# Shaping a minibinder for a GIY-YIG nuclease family protein

An arginine on one helix of the target, a GIY-YIG nuclease family protein from the Patescibacteria group, marks a site that also includes aromatic side chains and an exposed strand. The binder is a 93-residue miniprotein. Nothing here is measured: structures and outcomes alike come from computer prediction.

Target sequence: MKYTVYVVRNRERNKIYIGYTSNLIKRLARHNKELPGKKSSFTSKMNGHWEVAYSEDHSTIEEAMAREKYLKSYRGRAFIKKIIGQ

Starting binder: QALEIDVSKLSPEELRRRMLALRKAIARLRGNPDALPEAVTVPAGDAPGNPPPGATVTFVIPEPEGLSPAALRERLRFQLAAYRRELEAKRAQ

Backbone model:
Amino acid sequence: MKYTVYVVRNRERNKIYIGYTSNLIKRLARHNKELPGKKSSFTSKMNGHWEVAYSEDHSTIEEAMAREKYLKSYRGRAFIKKIIGQ
Amino acid sequence: QALEIDVSKLSPEELRRRMLALRKAIARLRGNPDALPEAVTVPAGDAPGNPPPGATVTFVIPEPEGLSPAALRERLRFQLAAYRRELEAKRAQ
């Protein structure tokens, strides 16, 4: 089983979102309001298009959760902002 | 050779030129020089915070327009790491 930690970017709004999922394609479609069903409250409320900027694949959900936590930290967000270029 | 790069002193134009050259080099290693990569995979050791060694780390190569010089340098470092990874994988075949 594959668990993906991901960073998506909305260039129009200059925003990022950090999450994890077992199905990145489906999750990205929900961020972009492309699938019927429940919406992510944060990303689905923002205008514009969300695109993947960074991802990590892990074999366990525990590893993915730990990495999401790191990427959401001050140091993790600083790294993400540097590679996204804003 | 041409990939020995001191990125700290390159102008933004030089950084963008080298990023494109490296994308082309990766495309050649992948066997399709006309298909420039939109994303690259780097070794886990090049990702922040020391992910597990079995992790697969991928980032999207953005168009370089609007990127700060610091962002261009960091992305060039990642593309170089990805190129070395691809080269090592090719040599193991």

Each mutant is made from and compared with the baseline, the best design so far. Substitutions are always in the binder.

## 1. Pro52Leu, Gly66Val, Ala71Tyr

Loop residue Pro52 rests on target Glu63, while loop Gly66 and helical Ala71 graze target Gly85. Do these substitutions weaken or strengthen predicted binding?

They weaken it greatly, leaving no reliable pose. Added bulk may be responsible, but no substitution can be singled out.

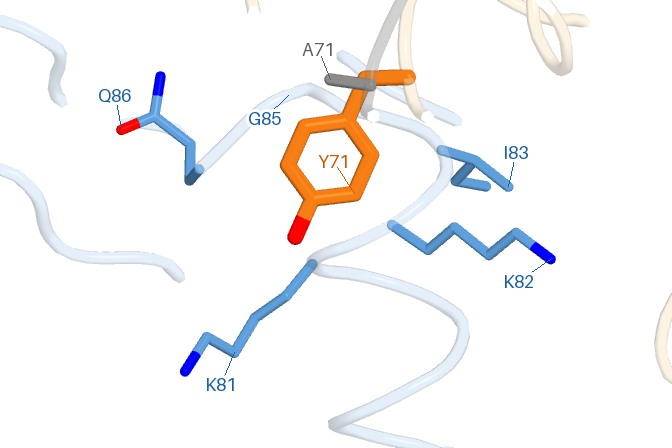
Ala71Tyr near target Lys82 and Gly85, with the old side chain gray, the new one orange and target residues blue. These views use one predicted model apiece and draw its polar contacts as dashes; some don't hold up in repeat predictions, and the text doesn't count them.

## 2. Pro48Val

Loop residue Pro48 lies against target Tyr70 and Phe79, and its backbone hydrogen-bonds to target Arg67. Does valine tend to improve or spoil predicted binding?

It spoils it badly, and the binder cannot be placed with confidence. Valine is also nonpolar, so proline's ring probably matters, stiffening the loop and fitting against the aromatics.

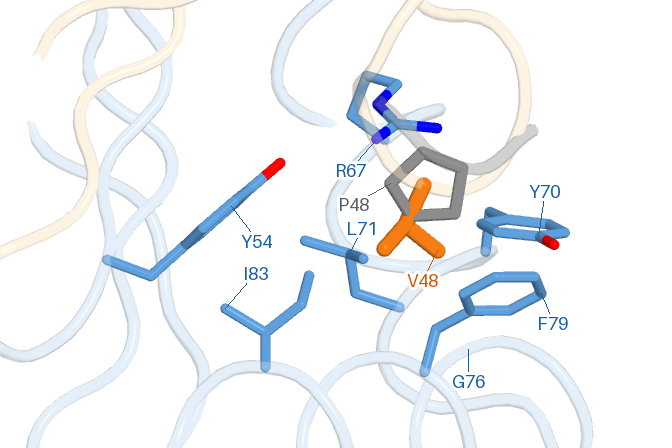
Pro48Val with target Arg67, Tyr70 and Phe79.

## 3. Pro48Arg, Arg75Leu, Phe78Gly

Besides Pro48, this mutant replaces helical Arg75, which hydrogen-bonds to the backbone of target Ile83, and Phe78, which covers target Phe79 and Ile83. Does it strengthen predicted binding?

No, binding is modelled as far weaker, with no dependable pose. Losing proline might suffice, though leucine also lacks a side-chain hydrogen-bond donor and glycine offers little packing.

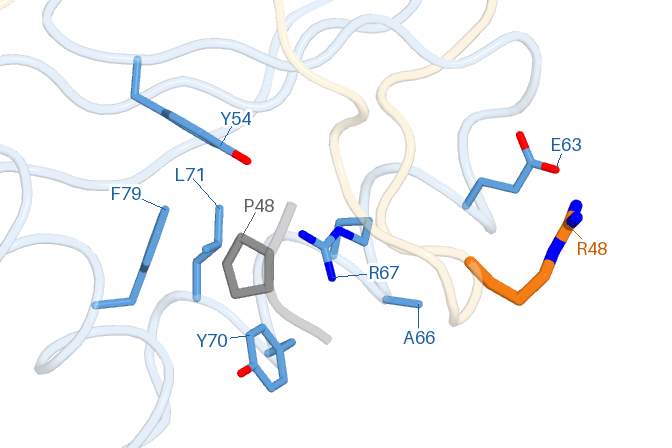
Pro48Arg overlaid on the baseline pose, near target Arg67, Tyr70 and Phe79.

## 4. Pro48Asn, Pro52Glu, Gly66Met

These loop residues touch the target's aromatic pair, Glu63 and, faintly, Gly85, respectively. Is predicted binding weaker or stronger?

Far weaker, and the pose is uncertain. Pro48 is again a suspect, and the new glutamate could repel target Glu63.

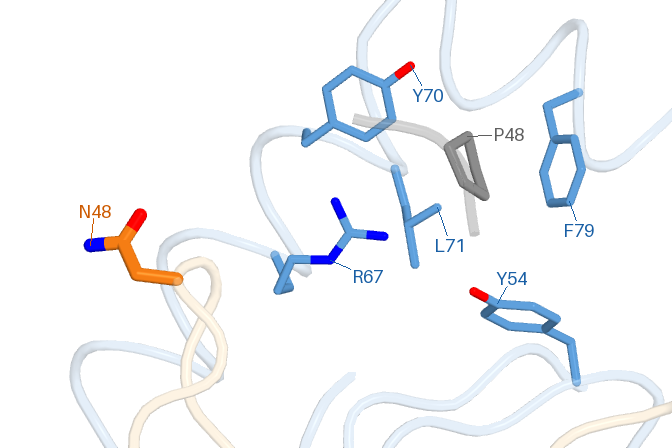
Pro48Asn overlaid on the baseline pose, near target Arg67, Tyr70 and Phe79.

## 5. Ala55Ile

Ala55, just before the binder's second strand, only brushes target Asp57 and His58. Does isoleucine improve or spoil predicted binding?

It spoils it severely, and no trustworthy pose remains. The slight contacts do not explain this; perhaps the loop needs a small residue here.

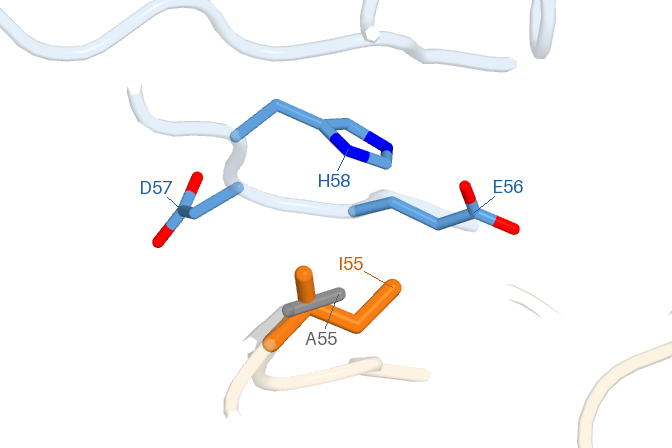
Ala55Ile beside target Asp57 and His58.

## 6. Pro48Glu, Asn50Asp, Thr56Asn

Pro48 and, marginally, Asn50 contact target Arg67, while Thr56 pairs backbone to backbone with target Asp57. Do the substitutions strengthen predicted binding?

No, it falls steeply, with no convincing pose. Any attraction between the new acids and the arginine apparently fails to offset the other effects, including proline's loss.

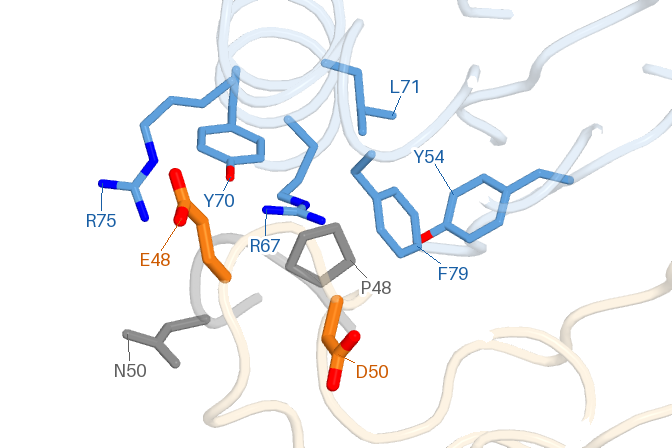
Pro48Glu and Asn50Asp overlaid on the baseline pose, near target Arg67 and Tyr70.

## 7. Thr56Lys, Val60Ile, Leu67Asp

Strand residues Thr56 and Val60 pair with target Asp57 and Ala53, and loop residue Leu67 leans on target Gly85. Does this mutant weaken or strengthen predicted binding?

It weakens it sharply, and placement becomes unreliable. Isoleucine may crowd the strand, or aspartate may suit leucine's nonpolar contact poorly.

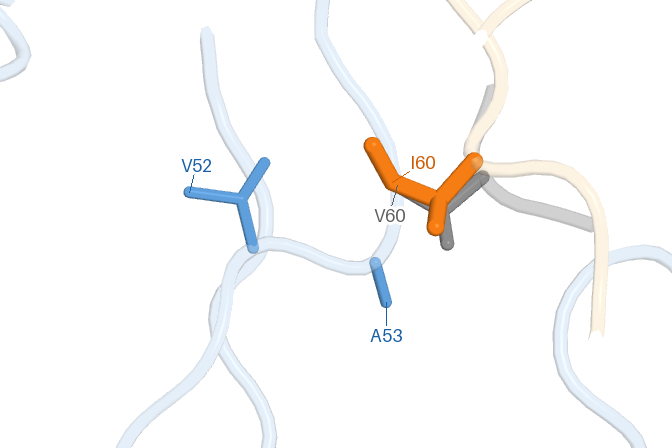
Val60Ile beside target Val52 and Ala53.

## 8. Pro51Gln, Pro52Met, Arg75Phe

The loop prolines rest on target Arg67 and Glu63, and Arg75 bonds to target Ile83. Do their replacements improve or spoil predicted binding?

They spoil it badly, leaving the pose unresolved. The loop may loosen, and phenylalanine's ring cannot supply arginine's hydrogen bond.

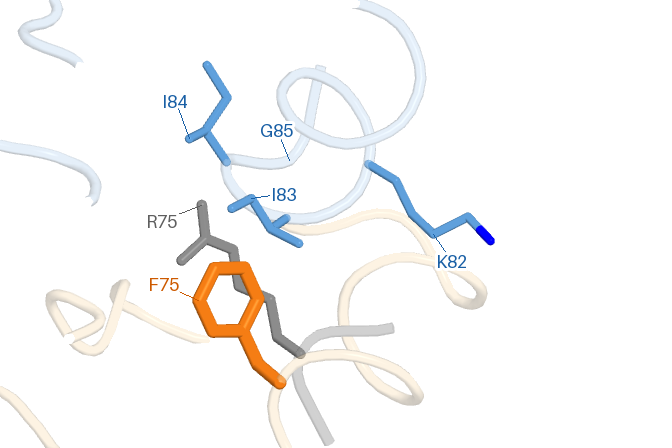
Arg75Phe near target Lys82 and Ile83.

## 9. Pro52Lys, Arg75Asn, Phe78Leu

Pro52 touches target Glu63, Arg75 bonds to target Ile83, and Phe78 covers target Phe79 and Ile83. Does this combination strengthen predicted binding?

Yes, and it becomes the baseline. Lys52 lies against target Glu63, Asn75 keeps the hydrogen bond, and Leu78 still meets target Phe79. Complementary charge and a shorter donor may help, but their contributions cannot be separated.

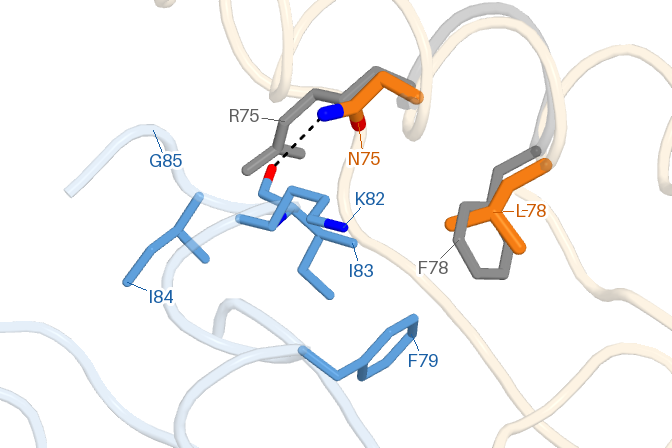
Arg75Asn and Phe78Leu with target Phe79 and Ile83.

## 10. Pro48Asn, Pro51Asp, Ala70Leu

Both prolines contact target Arg67, and helical Ala70 skims target Lys82. Is predicted binding weakened or strengthened?

It is greatly weakened, with no credible pose. This fits the earlier Pro48 losses, although the other substitutions may contribute.

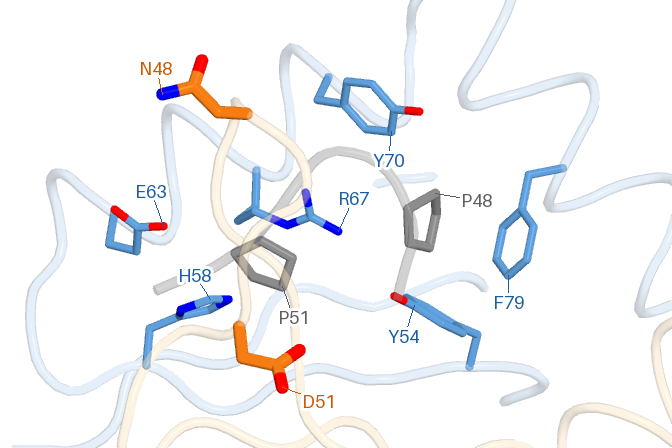
Pro48Asn and Pro51Asp overlaid on the baseline pose, near target Arg67 and Tyr70.

## 11. Glu74Phe

Helical Glu74 sits against target Phe79 and Lys82. Does phenylalanine tend to improve or spoil predicted binding?

It spoils it severely, and the binder has no assured placement. A flexible acid probably suits the neighboring lysine better than a bulky ring does.

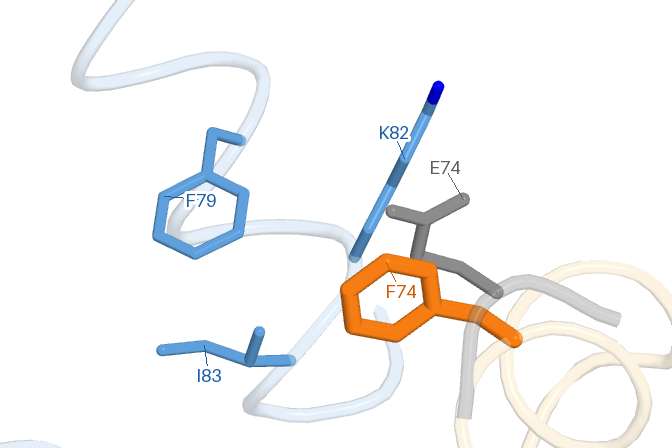
Glu74Phe with target Phe79 and Lys82.

## 12. Gly49His, Ala55Leu, Asn75Trp

Loop residues Gly49 and Ala55 graze target Arg67 and Asp57, respectively, and Asn75 bonds to target Ile83. Do larger residues strengthen predicted binding?

No, it is far weaker, and the pose is doubtful. Enlarging Ala55 echoes mutant 5, but any of these substitutions could interfere.

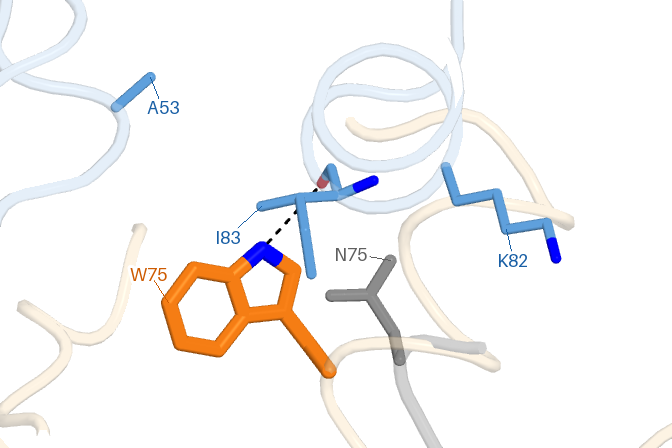
Asn75Trp near target Lys82 and Ile83.

## 13. Ala47Val, Thr56Lys, Thr58Tyr

Loop residue Ala47 brushes target Tyr54 and Arg67, while the threonines pair with target Asp57 and Ser55. Does this mutant weaken or strengthen predicted binding?

It strengthens it, and all three substitutions join the baseline. Val47 reaches target Phe79, strand pairing persists, and the binder's Gly49 gains a backbone hydrogen bond to target Arg67. A better-seated loop may explain the gain. Thr56Lys also appeared in mutant 7, so that loss probably involved its companions.

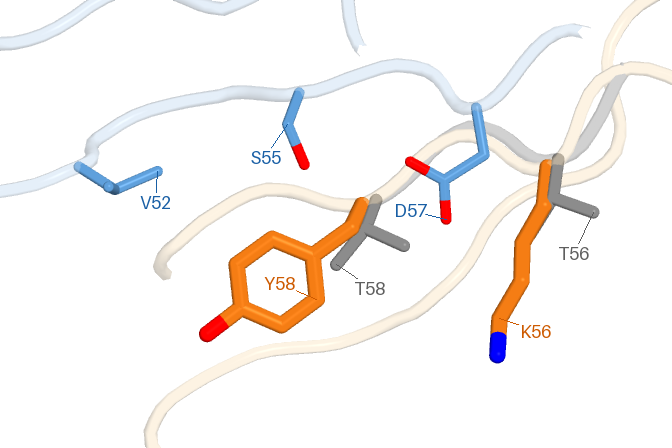
Thr56Lys and Thr58Tyr opposite target Ser55 and Asp57.

## 14. Gly49Trp

The backbone of Gly49 now bonds to target Arg67. Does tryptophan improve or spoil predicted binding?

It spoils it badly, leaving no reliable pose. The loop may need glycine's small size or its freedom to bend, consistent with the earlier histidine mutant.

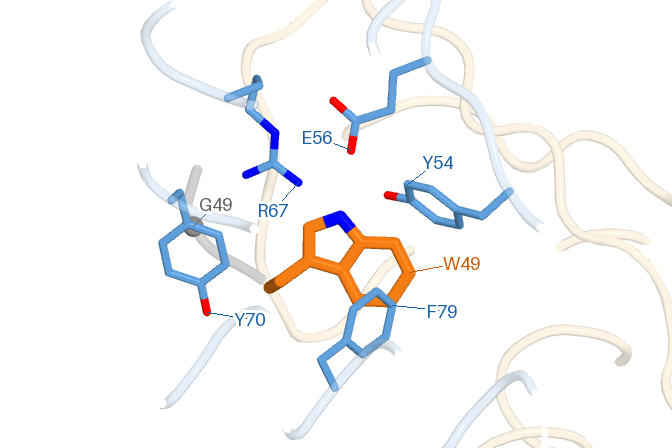
Gly49Trp overlaid on the baseline pose, near target Arg67 and Tyr70.

## 15. Phe59Leu

Strand residue Phe59 lies against target Tyr54. Does leucine strengthen predicted binding?

Yes, and this substitution alone gives a new baseline. Leu59 contacts target Ile83 instead, suggesting that a smaller aliphatic side chain fits better between the target's strand and helix.

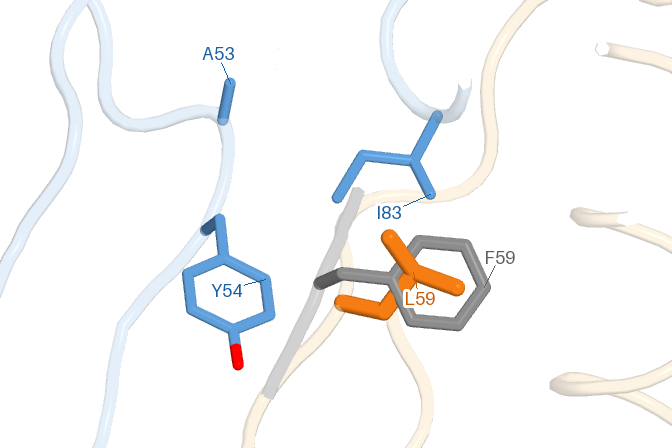
Phe59Leu with target Tyr54 and Ile83.

## 16. Ala55Lys, Ala71Gln, Leu78Arg

Ala55 skims target Asp57 and His58, Ala71 grazes target Lys82 and Gly85, and Leu78 rests on target Phe79. Is predicted binding weaker or stronger?

Far weaker, with no dependable pose. Ala55 is enlarged again, and arginine brings charge to a nonpolar contact; either could be responsible.

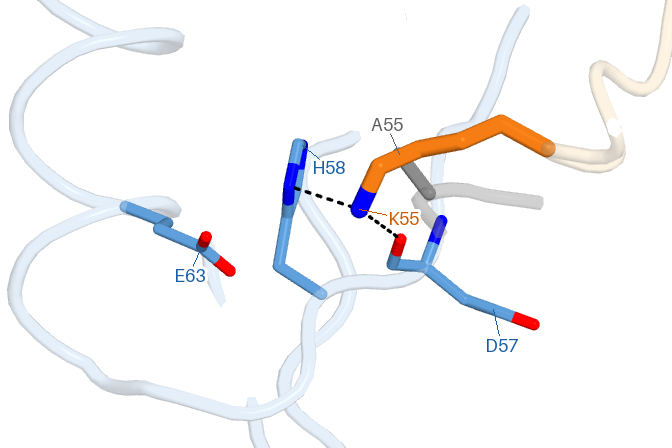
Ala55Lys near target Asp57 and His58.

## What the target wants

The best design is mutant 15, carrying Ala47Val, Pro52Lys, Thr56Lys, Thr58Tyr, Phe59Leu, Arg75Asn and Phe78Leu. It is predicted to bind far better than the starting design, with a confidently modelled interface.

Final binder: QALEIDVSKLSPEELRRRMLALRKAIARLRGNPDALPEAVTVPAGDVPGNPKPGAKVYLVIPEPEGLSPAALRENLRLQLAAYRRELEAKRAQ

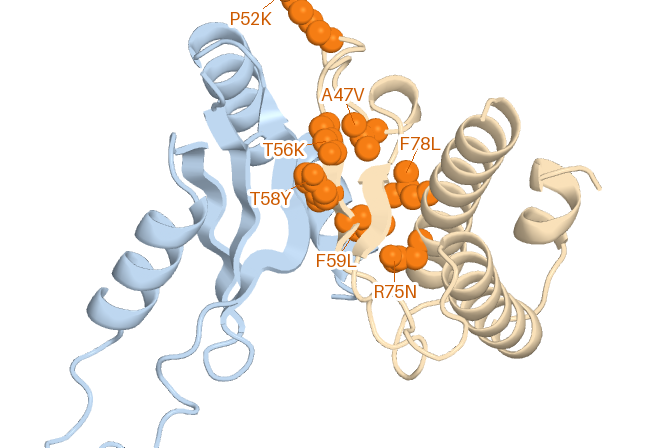
The final complex, with the target pale blue, the binder pale orange and substituted side chains as orange spheres.

The predictions favor a binder loop with Pro48 against target Tyr70 and Phe79, and the backbones of Pro48 and Gly49 bonded to target Arg67. Nearby, nonpolar Val47 meets target Phe79, Pro51 rests on target Arg67, and Lys52 forms a salt bridge with target Glu63.

They also favor a strand whose positions 56, 58 and 60 pair with target Asp57, Ser55 and Ala53, with Val57 against target Tyr54 and leucine at 59 against target Ile83. On the binder's helix, the preferred set is Glu74 beside target Lys82, a hydrogen-bond donor at 75 for the backbone of target Ile83, and a nonpolar residue at 78 for target Phe79. Of the retained substitutions, only Phe59Leu has individual support.

The predictions argue against replacing Pro48, enlarging Gly49 or Ala55, or putting an aromatic ring at binder position 74.